The binder, a nanobody, covered a largely helical surface of a HepT-like ribonuclease domain-containing protein from Oscillatoriales. On this surface, leucine, isoleucine and valine side chains lay among asparagines, threonines and several charged residues.

Target sequence: MTFQFPTVVKERLQASPSQIAEFCQRWNIIELALFGSILRDDFRPESDIDILASFAPNICWNLFDFFQMQEQLETMLGRDVDLTQKQQINNPFSRTEILRTCHIIYSKNRSISSLYFSIKPANLTMQADNRNQAALWDMIEAIKQIMEFTTSLSCAEYRVNRMVQRAVEREFEILGEAARRISEEFRQANDDIDWRNIINLRNIIAHRYDRVEPDTLWNIIVTVLPGLLSQLELLLPPLPPDVELPD

Starting nanobody: EVQLLESGGGEVQPGGSLRLSCAASGFTSSFNLMSWYRQAPGKQREWVSVILNAANINYAESVKGRFTISRDNAKNTLYLQMSSLRAEDTAVYYCVRLANLEVDGEDEMFQYWGQGTLVTVKP

All structures were computed, and the effect of each mutation was inferred from the predicted interface rather than measured. Numbering runs sequentially along each chain, not by an antibody scheme, and every residue named above 123 belongs to the target. Each trial altered the best design so far, called the template.

In the first trial, with A54K, the predicted hold of the binder on the target was essentially unchanged. Neither alanine nor the longer, charged lysine at this CDR2 position made a lasting contact with the target, so the mutation was set aside.

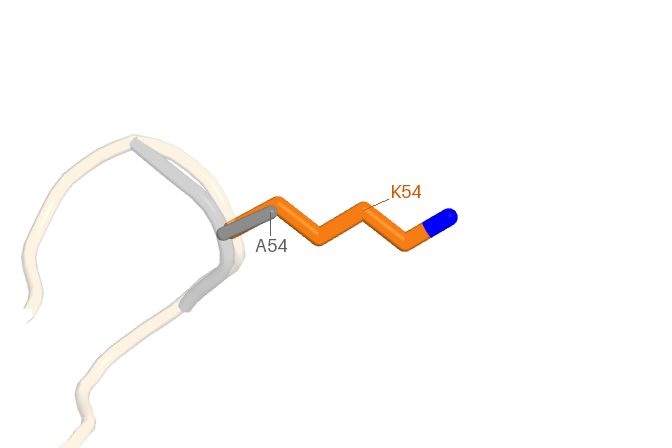
The A54K site, with the old side chain gray and the new one orange; target residues, blue in the close-ups, are too distant to appear here. The close-ups each come from a single predicted structure, whose polar contacts are dashed; the text goes by what most predictions agree on, which may be fewer bonds.

N100S in CDR3 was expected to leave affinity intact. Asn100 had rested against target Arg196 and hydrogen-bonded to Asn197 and Asn200, and the shorter serine kept none of these contacts. Either the bonds were worth little, as is common where water competes for them, or new packing by binder Leu33 and Leu52 compensated. The template kept Asn100.

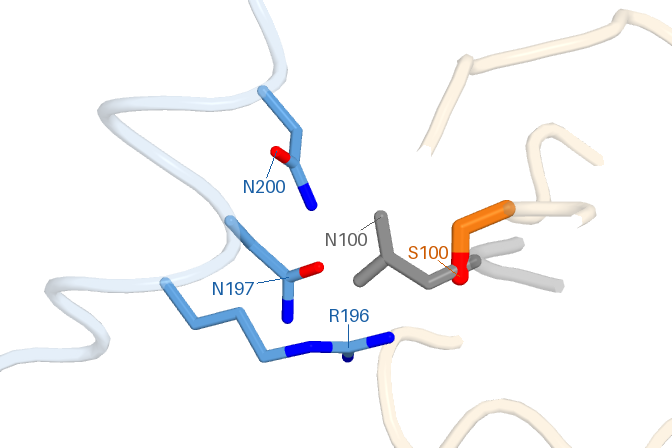
N100S beside target Arg196, Asn197 and Asn200.

As far as predicted binding went, Q111Y was detrimental and was rejected. Gln111 in CDR3 had both packed against target Thr216 and hydrogen-bonded to it. The variant could not be placed reliably on the target, perhaps because a rigid aromatic ring fitted poorly where a flexible amide had been.

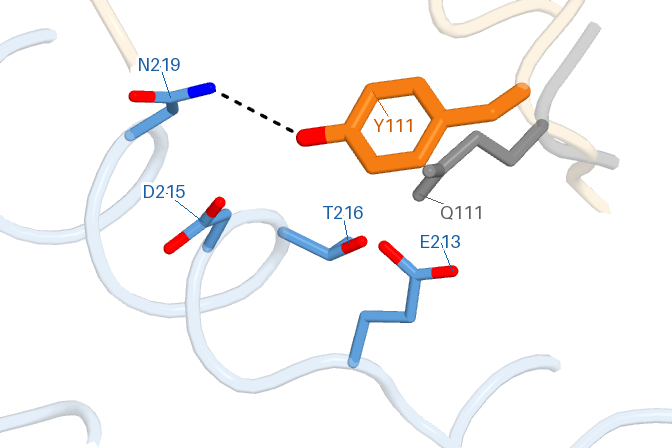
Q111Y with target Glu213, Asp215, Thr216 and Asn219.

With N56Y in CDR2, the variant was predicted to match the template as a binder. Asn56 had only grazed target Thr223, whereas tyrosine packed against it. However, binder Ser35, Tyr37 and Trp47 lost their hydrogen bonds to target Asn219. Gains and losses may have cancelled, and the mutation was not kept.

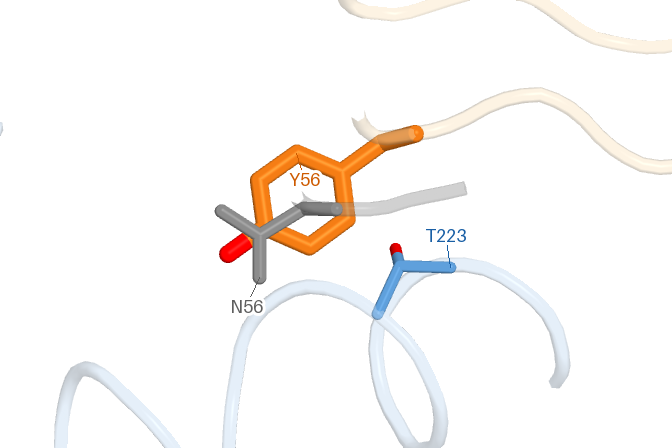
N56Y next to target Thr223.

Judged against the template, the N58M variant's modelled hold was neither firmer nor looser. Both side chains at this CDR2 position lay against target Val222, so the more hydrophobic methionine found no new partner. Binder Leu52 gained packing on Thr223 and Val224, while the same hydrogen bonds to Asn219 disappeared. Asn58 stayed.

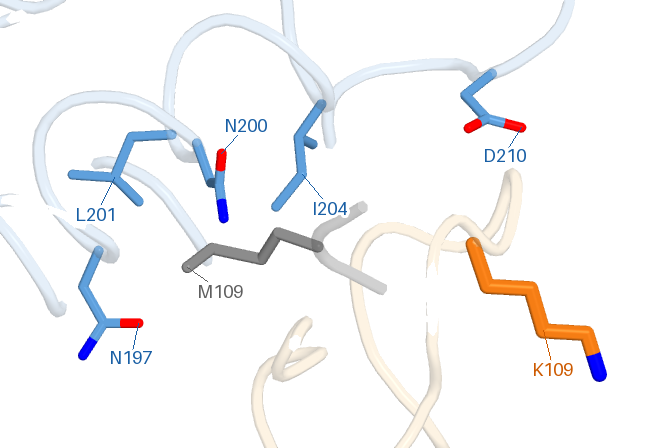
N58M with target Val222 and Thr223.

The interface after M109K...

Correction of order aside, each figure must follow its own trial, so the account is given in full below.

The binder, a nanobody, covered the surface described above, and the trial of M109K in fact preceded that of N58M. Its modelled interface was far less stable, and it was rejected. Met109 in CDR3 had nestled against target Asn197, Asn200, Leu201 and Ile204. No dependable binding pose emerged for the lysine variant, probably because burying a charge beside leucine and isoleucine was costly. By contrast, N58M had merely exchanged one neutral side chain for another.

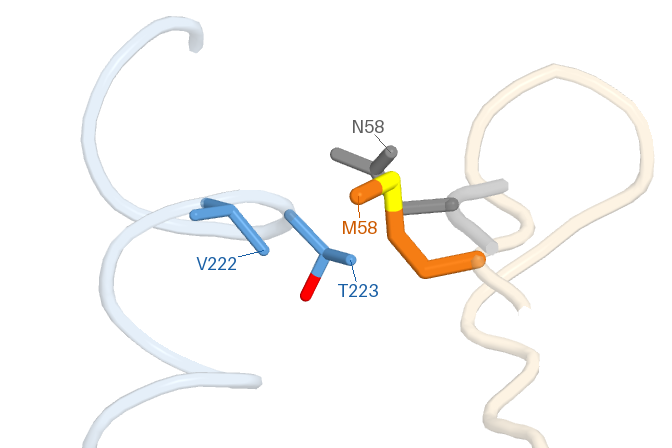
N58M beside target Val222 and Thr223.

With D107Y in CDR3, the binder's computed hold was about the same. Asp107 had formed a salt bridge with target Arg196 and a hydrogen bond with Asn200. Tyrosine instead packed against Arg196 and hydrogen-bonded to it, while the backbone bond to target Asn203 persisted. The charge thus seemed replaceable, though the template retained it.

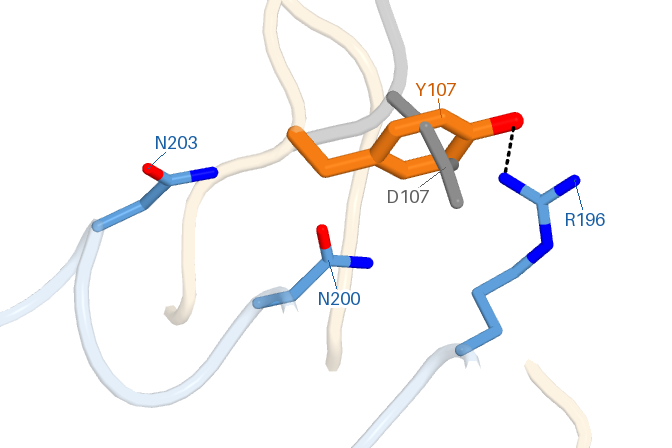
D107Y with target Arg196, Asn200 and Asn203.

Q111L was expected to leave affinity intact and was not adopted. Leucine gave up the hydrogen bond to target Thr216 and only brushed that residue, while binder Phe31 and Leu52 gained contact with Val224. This tolerance suggested that tyrosine's size or shape, more than a missing bond, had caused the earlier loss at this position.

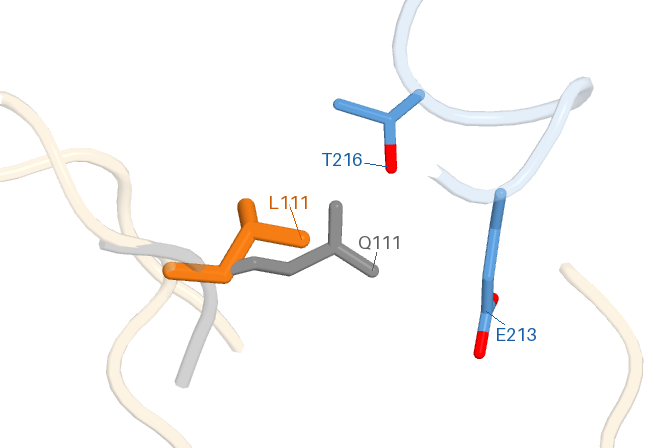
Q111L near target Glu213 and Thr216.

For predicted binding, L98R was severely detrimental and was discarded. Leu98 in CDR3 had lain against target Thr216 and Ile220, and the arginine variant found no convincing position on the target. Although acidic residues were nearby, this largely nonpolar spot probably could not accommodate a long, charged side chain.

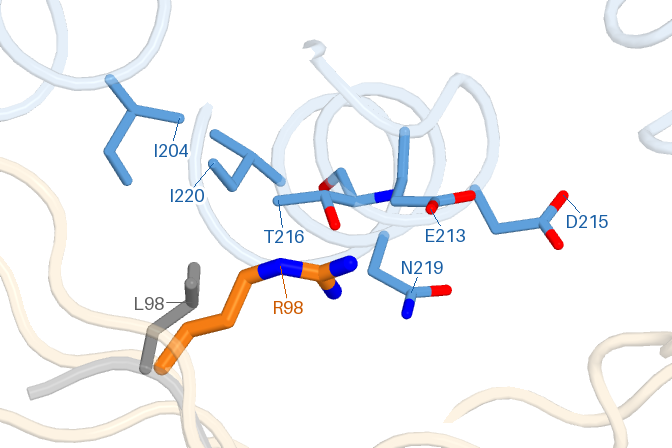
L98R laid onto the earlier pose, with target Ile204, Glu213, Asp215, Thr216, Asn219 and Ile220.

With M109F, the variant was predicted to outperform the template. Phenylalanine preserved the packing against target Asn200, Leu201 and Ile204, and its ring plausibly filled this hydrophobic patch better than methionine did, without the charge of lysine. Elsewhere, binder Leu33 and Leu52 gained contact with Thr223, while Ser35 and Trp47 lost some contacts. This variant became the template.

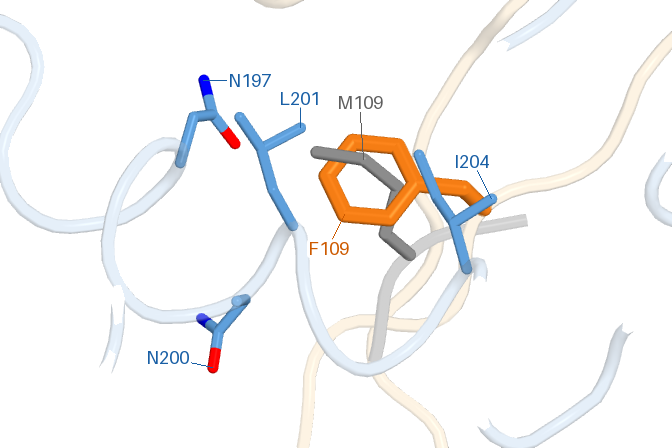
M109F among target Asn197, Asn200, Leu201 and Ile204.

Against the new template, the F31V variant's modelled hold was far looser. Phe31 in CDR1 had leaned on target Asn197, and with valine no trustworthy complex emerged. The short, branched side chain may have failed to reach the target, although that contact alone hardly explained so large an effect. Phe31 was retained.

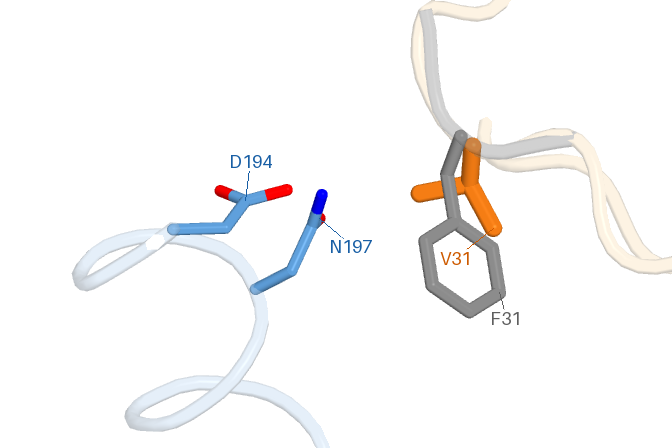
F31V laid onto the earlier pose, with target Asp194 and Asn197.

The interface after V50H was predicted to be much less stable. Val50 in CDR2 had sat against target Asn219 and Thr223, and the histidine variant could not be positioned with confidence. Its ring was probably too bulky for the space, and the mutation was dropped.

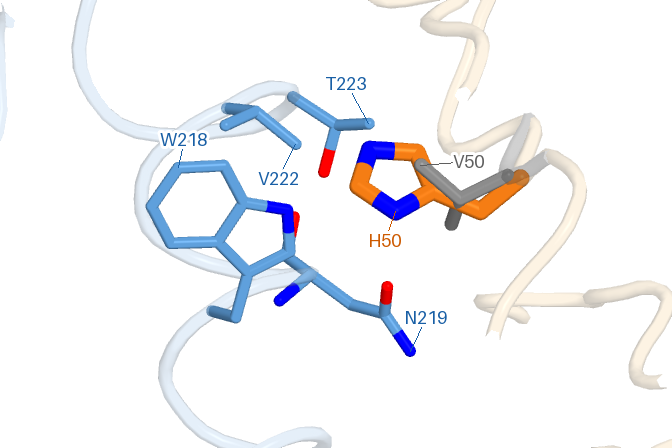
V50H laid onto the earlier pose, with target Trp218, Asn219, Val222 and Thr223.

With N56Y, now made on the Phe109 template, the predicted hold loosened sharply. Asn56 by then packed against target Thr223. Tyrosine added contact with Val224 and a hydrogen bond to Gln231, but binder Leu33 parted from Asn219 and Thr223, and Trp47 from Cys155. The mutation was rejected. It had been neutral alongside Met109, so its effect apparently depended on how the rest of the binder was seated.

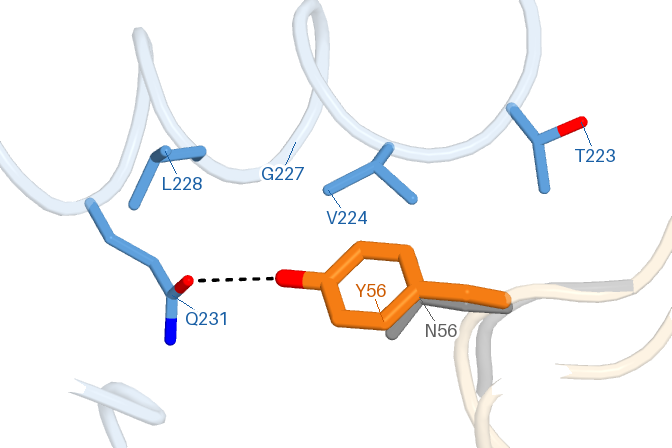
N56Y with the old binder laid onto the new pose, near target Thr223, Val224 and Gln231.

N56T was expected to lower affinity greatly and was also rejected. Threonine touched target Val224 as well as Thr223, but binder Leu33 lost its packing on Asn219, Ile220 and Thr223. On this template, both replacements seemed to gain local contact at the expense of Leu33.

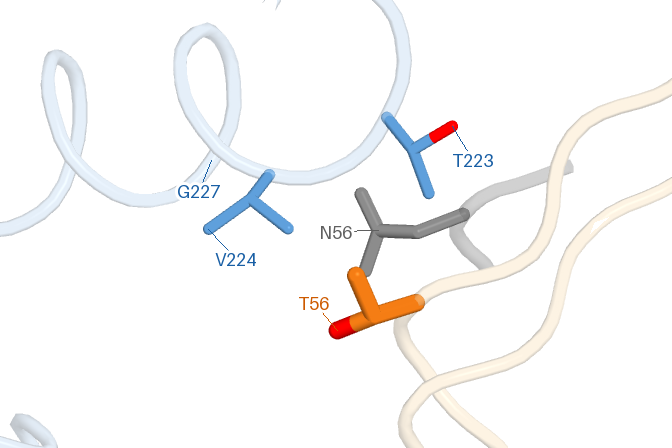
N56T with target Thr223, Val224 and Gly227.

As far as predicted binding went, V50S was beneficial and was kept. Serine still met target Thr223 but no longer touched Asn219. Binder Ser35 regained its hydrogen bond to Asn219, Tyr37 bonded to the backbone of Asp215, and Leu33 reached Val224, although Leu52 and Asn56 left Thr223. Taken with the histidine result, this suggested that a small side chain let its neighbours settle against the helix.

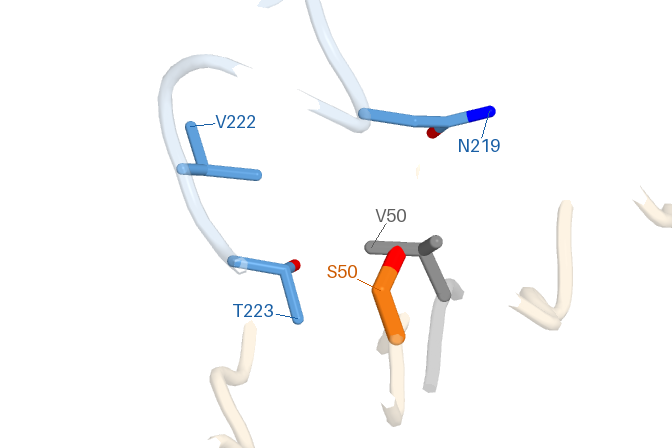
V50S with target Asn219, Val222 and Thr223.

The best design overall carried M109F and V50S. It was predicted to bind far better than the starting nanobody, with moderate confidence in the modelled interface.

Final nanobody: EVQLLESGGGEVQPGGSLRLSCAASGFTSSFNLMSWYRQAPGKQREWVSSILNAANINYAESVKGRFTISRDNAKNTLYLQMSSLRAEDTAVYYCVRLANLEVDGEDEFFQYWGQGTLVTVKP

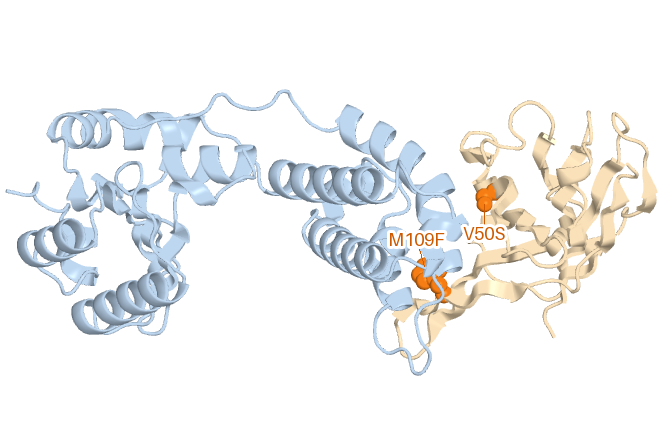
The final complex, with the target pale blue, the binder pale orange, and the M109F and V50S side chains as orange spheres.

For this target, the predictions favored hydrophobic anchors in CDR3, with Phe109 against target Leu201 and Ile204 and Leu98 against Thr216 and Ile220, supported by aromatic Phe31 on Asn197. They also favored a small serine at binder position 50 and asparagine at 56, with Leu33 lying along the helix from Asn219 to Val224 and with Ser35 and Tyr37 bonding to Asn219. Positions 54, 58, 100 and 107 tolerated the replacements tried. The changes to avoid were positive charge at 98 or 109, a bulky ring at 50 or 111, shrinking Phe31 to valine and, once Phe109 was present, tyrosine or threonine at 56.